Client: The target is a DUF2007 domain-containing protein from Methanomicrobiaceae, possibly just one domain of it: MVIRVHEQKDLIEKVKLVFSNYTDLDIVMGELASLGFLRTGGNPDILALENTELELYIHINIDNNEKILNYEVLTFDDIKKSLE

The starting antibody Fv, numbered sequentially along each chain, is: VH: QVQLTESGPGLVAPSQSLSITCTVSGFLLMFWDIHWVRQPPGKGLEWLVVIEYDGDEHYNSALKSRLSISKDNSKSQVFLKMNSLQTDDTAMYYCARGKTMLYWGQGTTLTVSS VL: DIELTQSPATLSVTPGDSVSLSCRASQSVGNKLHWYQQKSHESPRLLIKYTSIRLSGIPSRFSGSGSGTDFTLSINSVETEDFGMYFCQQDESDVNTFGGGTKLEIK

This is the structural model for those sequences.
């Protein structure tokens, strides 16, 4: 699978901008959906989203009232390395 | 702001079917589970069904043969159907968001009476 | 389905009393036991999730404990706004269930 590195970096920057511009979880999720992210799972404290075309994951850590604590953007390669 | 609003027919005759709609705002249904819960007058809460963010459905085992749930993500609507209504289906019907139901609608009353 | 049995059905207390509400599951639910408060003419309100995690805005006089099949909601020094119904709920199974409820009322 060929990774489009330039487009991937651009998407990472757009994601960072979403989190810098918005603090409300439901607004953030709507903005991420417009960038092509879909929810793929997560445990109770983490929402897991994926953009399959550009091979990115987002993990959003939420508090007990479903408010954003922090986030992490991961490539598919990052995930493969963490399973080692 | 997260809001859920139930709407339904109010009064239905026995043996007819129920159709209730949960209309949501302030969030996308594609990201959240939606539950239906009912409460007969003066009684406790009874969980009915969930439609999960990905479309998976799980039903109260005793009612499964009479219930169905569906949603339209683009219209922000979740639909509950219940067939073969009887008087003991009279209750307040709520929808609620989340795996742990943090956000609830105000409920809509269904009366099943001949 | 997993049955949840709440006891007692009614607690009659004076403000300032401390109380414990019991919820027993017919089989283990791990820590996936949640507590709701419902006041007259209102929708249920989630108080505590996963046995012991109090939601933001819930007074510290509320606490939850237990594991597996036996769970307790404790209220230290009941206040007048605490009167109402309390329900436990499990989501360990795909099929959720609620307990029958405990009514907390003024003596």
């Amino acid at each position: 699978m060929v990774i489009r590195v330039h487009e991937q970096k651009d998407l990472i920057e757009k994601v960072k901008l979403v989190f810098s511009n918005y603090t409300d979880l439901d607004i953030v999720m709507g903005e991420l959906a417009s960038l092509g992210f879909l929810r793929t799972g997560g445990n109770p404290d983490i929402l897991a989203l994926e953009n399959t075309e550009l091979e990115l994951y987002i993990h959003i850590n939420i508090d007990n009232n479903e408010k954003i604590l922090n986030y992490e953007v991961l490539t598919f390669d990052d995930i493969k390395k963490s399973l080692e | 702001q997260v809001q859920l609003t139930e709407s339904g027919p109010g009064l239905v005759a026995p043996s007819q079917s129920l159709s209730i709609t949960c209309t949501v705002s302030g969030f996308l249904l594609m990201f959240w589970d939606i539950h239906w819960v009912r409460q007969p007058p003066g009684k406790g809460l009874e969980w009915l069904v969930v439609i999960e963010y990905d479309g998976d459905e799980h039903y109260n085992s005793a009612l499964k043969s009479r219930l169905s749930i569906s949603k339209d993500n683009s219209k922000s609507q979740v639909f509950l159907k219940m067939n073969s209504l009887q008087t003991d289906d009279t209750a307040m019907y709520y929808c609620a968001r989340g795996k742990t139901m943090l956000y609830w609608g105000q409920g809509t009353t269904l009366t099943v009476s001949s | 389905d997993i049955e949840l049995t709440q006891s007692p059905a009614t607690l009659s207390v004076t403000p300032g009393d401390s109380v414990s509400l019991s919820c027993r599951a017919s089989q283990s639910v791990g820590n996936k036991l949640h507590w709701y408060q419902q006041k007259s003419h209102e929708s249920p309100r989630l108080l505590i999730k996963y046995t012991s995690i109090r939601l933001s805005g819930i007074p510290s006089r509320f606490s939850g404990s237990g594991s597996g099949t036996d769970f307790t909601l404790s209220i230290n020094s009941v206040e007048t706004e605490d009167f109402g119904m309390y329900f436990c709920q499990q989501d360990e199974s795909d099929v959720n269930t609620f307990g029958g409820g405990t009514k907390l009322e003024i003596k």

Where does it sit?

Consultant: The heavy chain meets a target helix carrying Asp26, Met29 and Ala33, and a strand carrying Leu38 and Arg39. The light chain mainly meets the target's loop at Asn64 and Asn65, beside Glu66. All structures and outcomes here come from comparing predicted complexes, not from measurement.

Client: Heavy Phe31, in CDR-H1, packs against target Met29, Ala33, Leu38, Arg39 and Leu49, and light Tyr50 against Pro44. Does heavy Phe31 to Tyr with light Tyr50 to Asn strengthen the hold?

Consultant: No, predicted binding gets much weaker, with no reliable pose. A hydroxyl may suit that greasy pocket poorly, or Asn may be too small to cover Pro44.

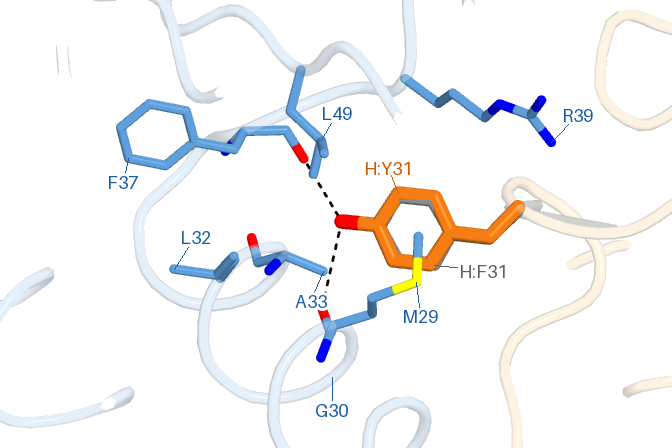
Heavy Phe31 to Tyr near target Met29, Ala33, Arg39 and Leu49, with the old side chain gray, the new one orange and target residues blue. Throughout, dashed lines are the polar contacts of just the one model drawn; some don't hold up in repeat predictions, and the text doesn't count them.

Client: Heavy Tyr53, in CDR-H2, rests on target Arg39, and light Ser56 touches Asn65, with a backbone hydrogen bond. Would dropping the variant with heavy Tyr53 to Trp and light Ser56 to Gly mean missing a better binder?

Consultant: Yes, keep it; it is predicted to bind better and becomes the best design so far. Trp extends past target Arg39 to Thr40 and Gly41, while Gly keeps the backbone bond. The broader ring plausibly covers more strand, though either edit could be responsible.

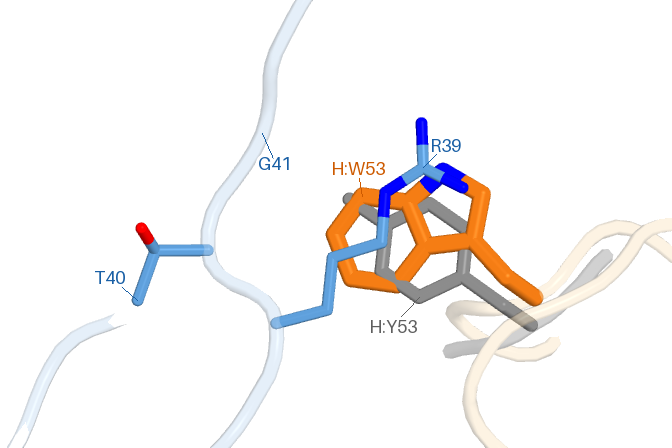
Heavy Tyr53 to Trp beside target Arg39, Thr40 and Gly41.

Client: Heavy Gly26 grazes target Asp26 and heavy Phe27 packs against it. Heavy Trp53 covers the strand, and heavy Leu102 meets Asn65 and Glu66. Is the effect of heavy Gly26 to Lys, Phe27 to Tyr, Trp53 to Gln and Leu102 to Arg positive, negative or null?

Consultant: Strongly negative in the prediction, and no dependable pose emerges. Trading Trp and Leu for polar side chains may cost packing, but the edits can't be separated.

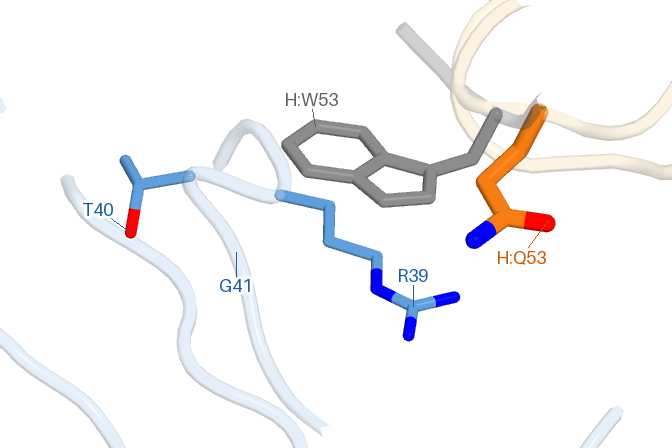
Heavy Trp53 to Gln beside target Arg39, Thr40 and Gly41.

Client: Heavy Gly98, in CDR-H3, brushes target Glu66, and light Gly56 bonds through its backbone to Asn65. How would binding shift with heavy Gly98 to Tyr and light Gly56 to Gln?

Consultant: It is expected to weaken sharply, leaving the placement uncertain. Either glycine's position may lack room for so large a replacement.

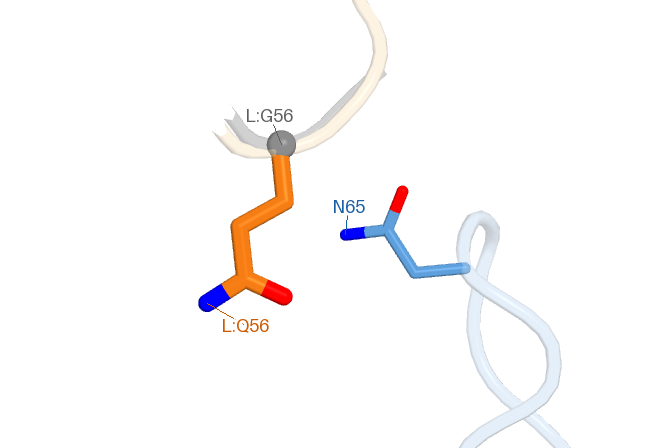
Light Gly56 to Gln near target Asn65, laid onto the earlier design's pose.

Client: Heavy Phe31 fills its pocket, and light Lys49, a framework residue, packs on target Asn64 and hydrogen-bonds to its backbone. Does heavy Phe31 to Leu with light Lys49 to Gly tighten the grip?

Consultant: No, modelled binding falls steeply, without a settled pose. Leu is hydrophobic but smaller than Phe, and Gly has nothing to reach Asn64 with, so both contacts may suffer.

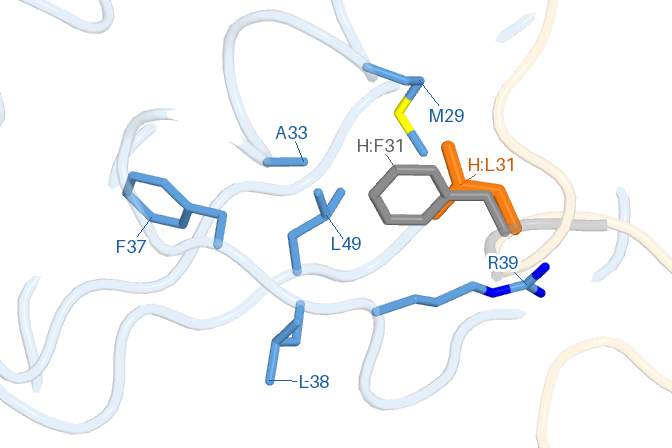
Heavy Phe31 to Leu near target Met29, Ala33, Leu38, Arg39 and Leu49, laid onto the earlier design's pose.

Client: Heavy His58 has no steady target contact, and light Ile53, in CDR-L2, packs on target Asn64. I'm tempted to drop heavy His58 to Tyr with light Ile53 to Asn. Would I miss a better binder?

Consultant: Yes, predicted binding improves, and both edits carry forward. Heavy Tyr58 still makes no lasting contact, and light Asn53 only skims Asn64. Light Leu55 now packs on Asn64, while heavy Met30 loosens from target Leu38. A polar residue may suit this polar edge, but the contacts don't clearly explain the gain.

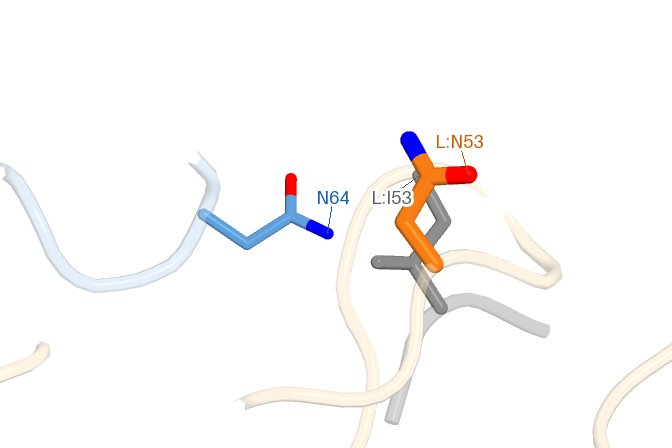
Light Ile53 to Asn beside target Asn64.

Client: Heavy Phe27 lies against target Asp26, and light Arg54 grazes Asn64. Is heavy Phe27 to Tyr with light Arg54 to Asn positive, negative or null for affinity?

Consultant: Negative, by a large computed margin. Tyr still packs on Asp26 and Asn still grazes Asn64, so the contacts leave the loss unexplained.

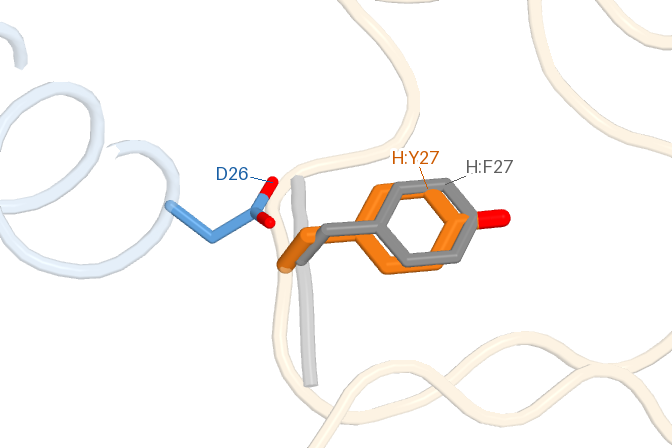
Heavy Phe27 to Tyr beside target Asp26.

Client: Heavy Arg97 forms salt bridges with target Asp26 and Glu66. Heavy Met30 brushes Leu38, heavy Gly98 brushes Glu66, and light Gly56 bonds to Asn65. How would binding respond to heavy Met30 to Phe, Arg97 to Tyr and Gly98 to Tyr, plus light Gly56 to Asn?

Consultant: It is predicted to weaken greatly, with no trustworthy pose. Tyr cannot replace Arg's positive charge between the acids, and the added rings may crowd the interface.

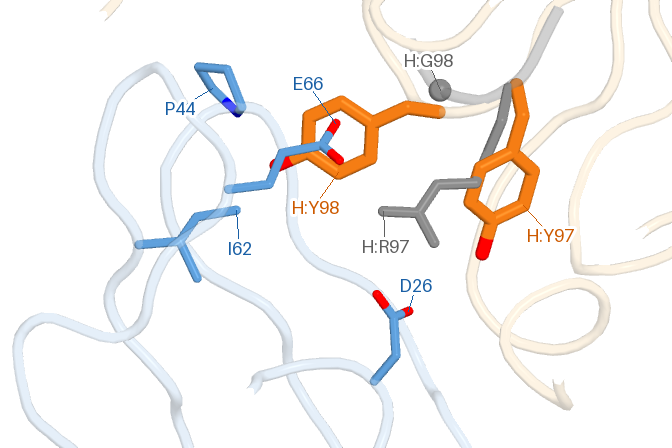
Heavy Gly98 to Tyr and Arg97 to Tyr near target Asp26, Pro44, Ile62 and Glu66, laid onto the earlier design's pose.

Client: Heavy Trp53 spans target Arg39 to Gly41, and light Asn53 skims Asn64. Does heavy Trp53 to Tyr with light Asn53 to Val strengthen binding?

Consultant: No, it is much weaker in the prediction. Tyr touches only Arg39, while Val packs on Asn64. This roughly reverses earlier edits, and fits a preference for the larger ring, the polar light-chain residue, or both.

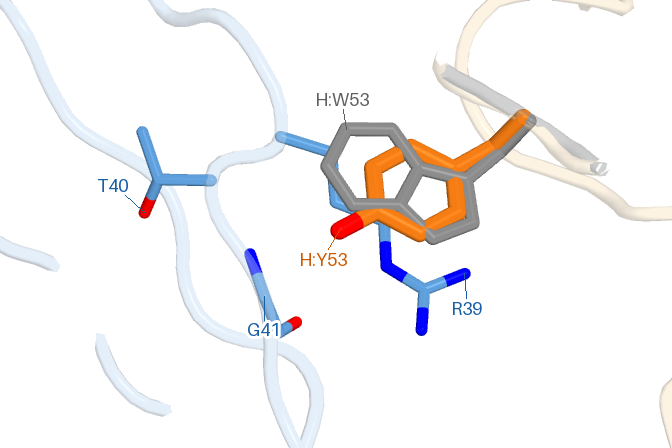
Heavy Trp53 to Tyr beside target Arg39, Thr40 and Gly41.

Client: Heavy Arg97 bridges the target's acids, and light Asn53 sits at the edge of Asn64. Would skipping heavy Arg97 to Tyr with light Asn53 to Leu cost me a better binder?

Consultant: No, drop it; expected binding declines severely and the pose is unresolved. The lost salt bridges are a likely cause, though Leu may contribute.

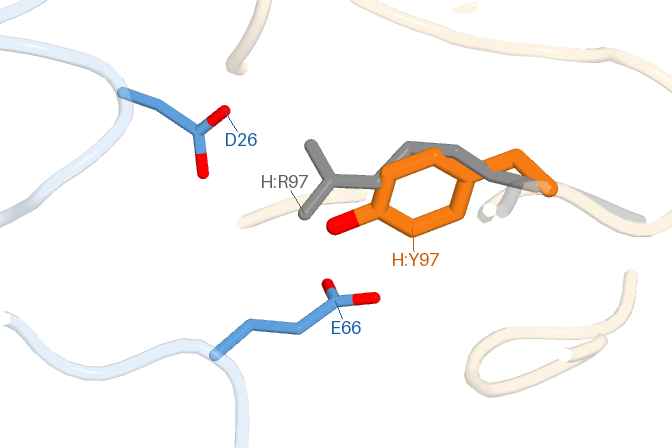
Heavy Arg97 to Tyr near target Asp26 and Glu66, laid onto the earlier design's pose.

Client: Heavy Phe31 sits between the target's helix and strand, and heavy Gly98 just reaches Glu66. Which way do heavy Phe31 to Met and Gly98 to Arg move affinity, if at all?

Consultant: Far downward, as modelled, with no convincing placement. Flexible Met may fill the pocket less well than a flat ring, and Arg may be too bulky despite the nearby acid.

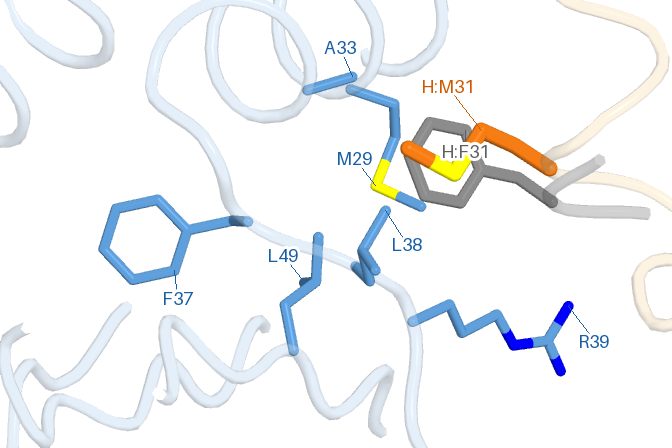
Heavy Phe31 to Met near target Met29, Ala33, Leu38, Arg39 and Leu49.

Client: Light Asn53 grazes target Asn64, and light Leu55 packs on Asn64 and Asn65. How would binding shift with light Asn53 to Tyr and Leu55 to Tyr?

Consultant: It is predicted to fall a long way, and the pose becomes unreliable. CDR-L2 may lie too close to the target's loop to take both rings.

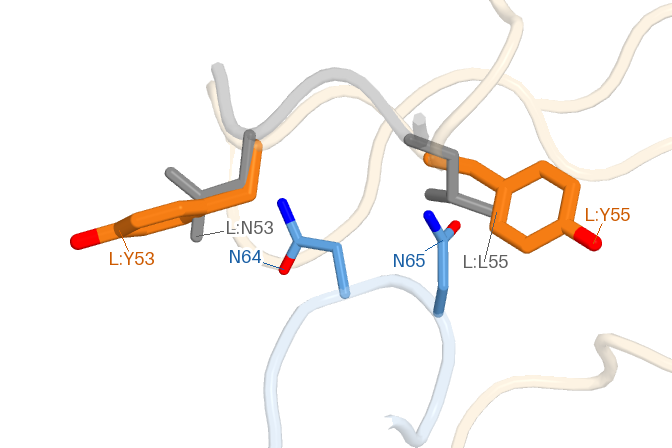
Light Leu55 to Tyr and Asn53 to Tyr beside target Asn64 and Asn65.

Client: Besides filling its pocket, heavy Phe31 makes a backbone hydrogen bond to target Arg39. Light Arg54 brushes Asn64. Does heavy Phe31 to Ile with light Arg54 to Tyr improve the hold?

Consultant: No, computed binding is far weaker, with no firm pose. Branched Ile may not match the pocket's shape, although replacing light Arg54 could also matter.

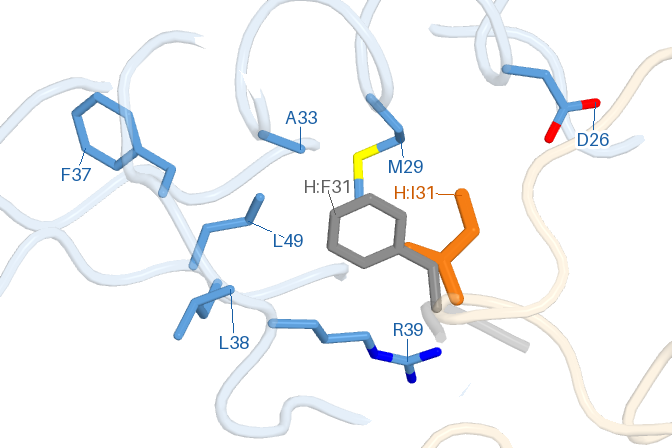
Heavy Phe31 to Ile near target Met29, Ala33, Leu38, Arg39 and Leu49.

Client: Heavy Arg97 pairs with target Asp26 and Glu66, while light Arg54 hardly meets Asn64. If I set aside heavy Arg97 to Tyr with light Arg54 to Ser, do I miss an improvement?

Consultant: No, predicted binding declines sharply, and the placement is in doubt. Tyr at heavy 97 has fared poorly with different partners, which points toward the missing charge without isolating it.

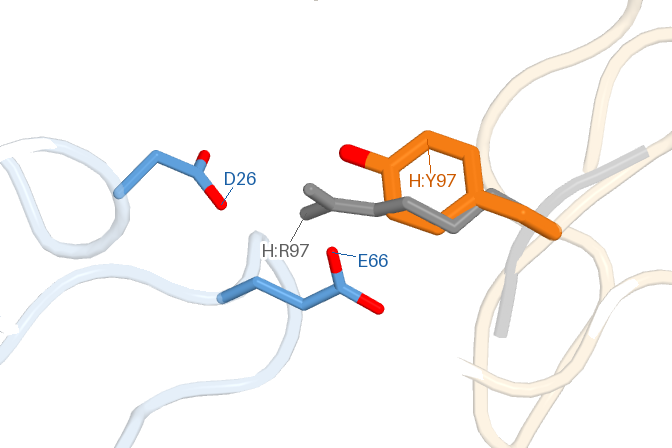
Heavy Arg97 to Tyr by target Asp26 and Glu66, laid onto the earlier design's pose.

Client: Heavy Leu28 skims target Gly30 and Ala33, and heavy Gly98 skims Glu66. Light Lys32 and Glu92 have no steady contact. Is heavy Leu28 to Met and Gly98 to Ala, with light Lys32 to His and Glu92 to Tyr, positive, negative or null?

Consultant: Positive in the prediction, making this the best design so far. Heavy Met28 packs on Ala33, while the other new residues make no steady contact. Heavy Trp32 gains target Leu47, and heavy Lys99 bonds to the backbone of Asn43, though it also nears the like-charged Arg39. Heavy Trp53 loses Gly41. The loops may seat more snugly, but no single edit can take the credit.

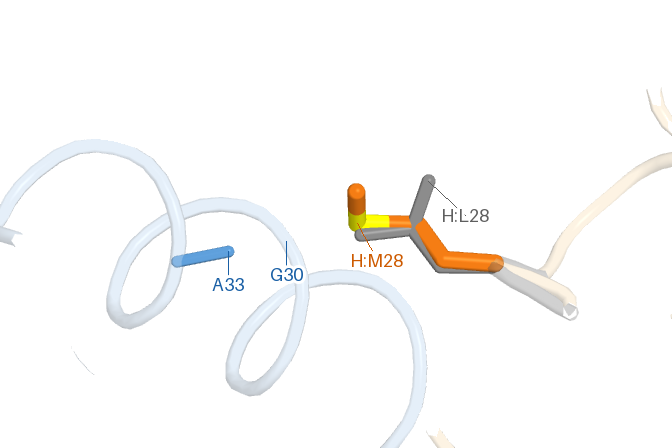
Heavy Leu28 to Met beside target Gly30 and Ala33.

Client: Heavy Gly26 grazes target Asp26, heavy Phe31 occupies the pocket, heavy Arg97 bridges the acids, and light Leu55 lies on Asn64 and Asn65. What happens to binding with heavy Gly26 to Pro, Phe31 to Leu and Arg97 to Lys, plus light Leu55 to Lys?

Consultant: It is expected to weaken drastically, with no credible pose. Lys keeps the charge at heavy 97 but may not span both acids as Arg does. Any of the other edits could also be responsible.

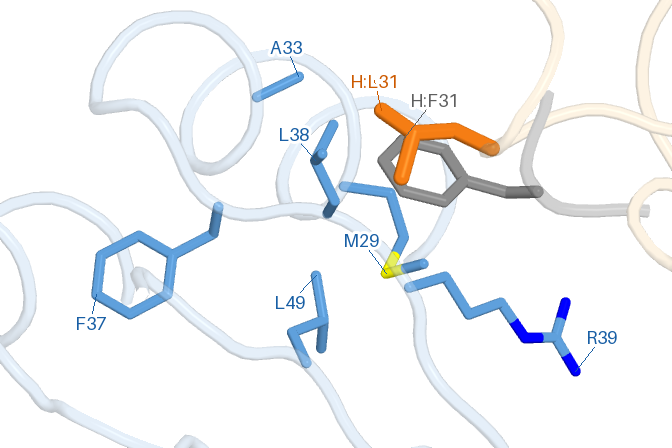
Heavy Phe31 to Leu near target Met29, Ala33, Leu38, Arg39 and Leu49.

Client: Heavy Met30 brushes target Leu38, heavy Leu102 packs on Asn65 and Glu66, light Asn53 skims Asn64, and light Gly56 bonds to Asn65. Does heavy Met30 to Val and Leu102 to Phe, with light Asn53 to Thr and Gly56 to Asn, strengthen the hold?

Consultant: No, predicted binding gets weaker. Light Asn56 keeps the backbone bond, packs on Asn65 and adds a hydrogen bond to target Asp63, and light Thr53 packs on Asn64. But heavy Phe102 loses Glu66 and heavy Val30 has no steady contact, which may outweigh those additions.

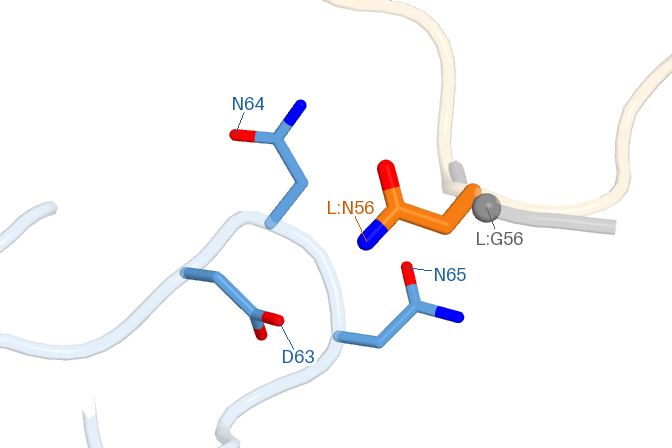
Light Gly56 to Asn beside target Asp63, Asn64 and Asn65.

Client: Which design comes out best overall?

Consultant: The one carrying heavy Met28, Trp53, Tyr58 and Ala98 with light His32, Asn53, Gly56 and Tyr92. Its modelled interface is confident, and it is predicted to bind far better than the start: VH: QVQLTESGPGLVAPSQSLSITCTVSGFMLMFWDIHWVRQPPGKGLEWLVVIEWDGDEYYNSALKSRLSISKDNSKSQVFLKMNSLQTDDTAMYYCARAKTMLYWGQGTTLTVSS VL: DIELTQSPATLSVTPGDSVSLSCRASQSVGNHLHWYQQKSHESPRLLIKYTSNRLGGIPSRFSGSGSGTDFTLSINSVETEDFGMYFCQQDYSDVNTFGGGTKLEIK

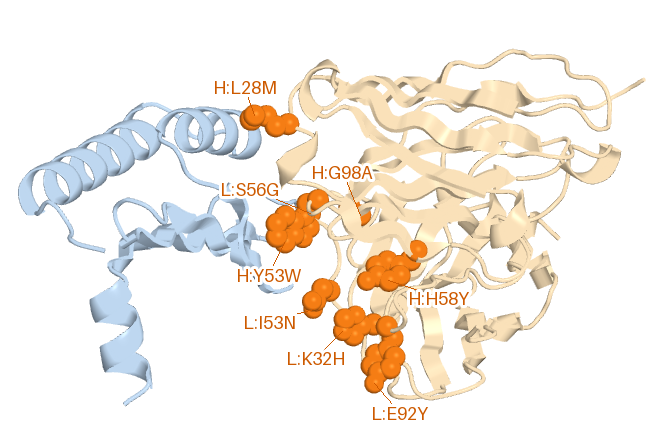
The final complex, with the target pale blue, the binder pale orange and side chains that differ from the start as orange spheres.

Client: So what does this target want from a binder?

Consultant: The predictions favor Phe at heavy 31, in the hydrophobic pocket around target Met29, Ala33, Leu38 and Leu49, and Arg at heavy 97, between Asp26 and Glu66. Heavy Phe27 and Trp32 meet Asp26 too, heavy Met28 rests on Ala33, and a broad Trp at heavy 53 covers Arg39 and Thr40. Heavy Lys99 bonds to the backbone of Asn43 and Ile46, and light Tyr50 covers Pro44.

Along the target's Asn64 to Glu66 loop, they favor Leu at heavy 102 and, on the light chain, Lys49, polar Asn53, Leu55, and backbone hydrogen bonds from Arg54 and Gly56.

They disfavor replacing heavy Phe31, heavy Arg97 or light Arg54, putting anything bulky at heavy 98, and adding rings at light 53 to 55. Since edits always came in groups, each of these preferences is an inference.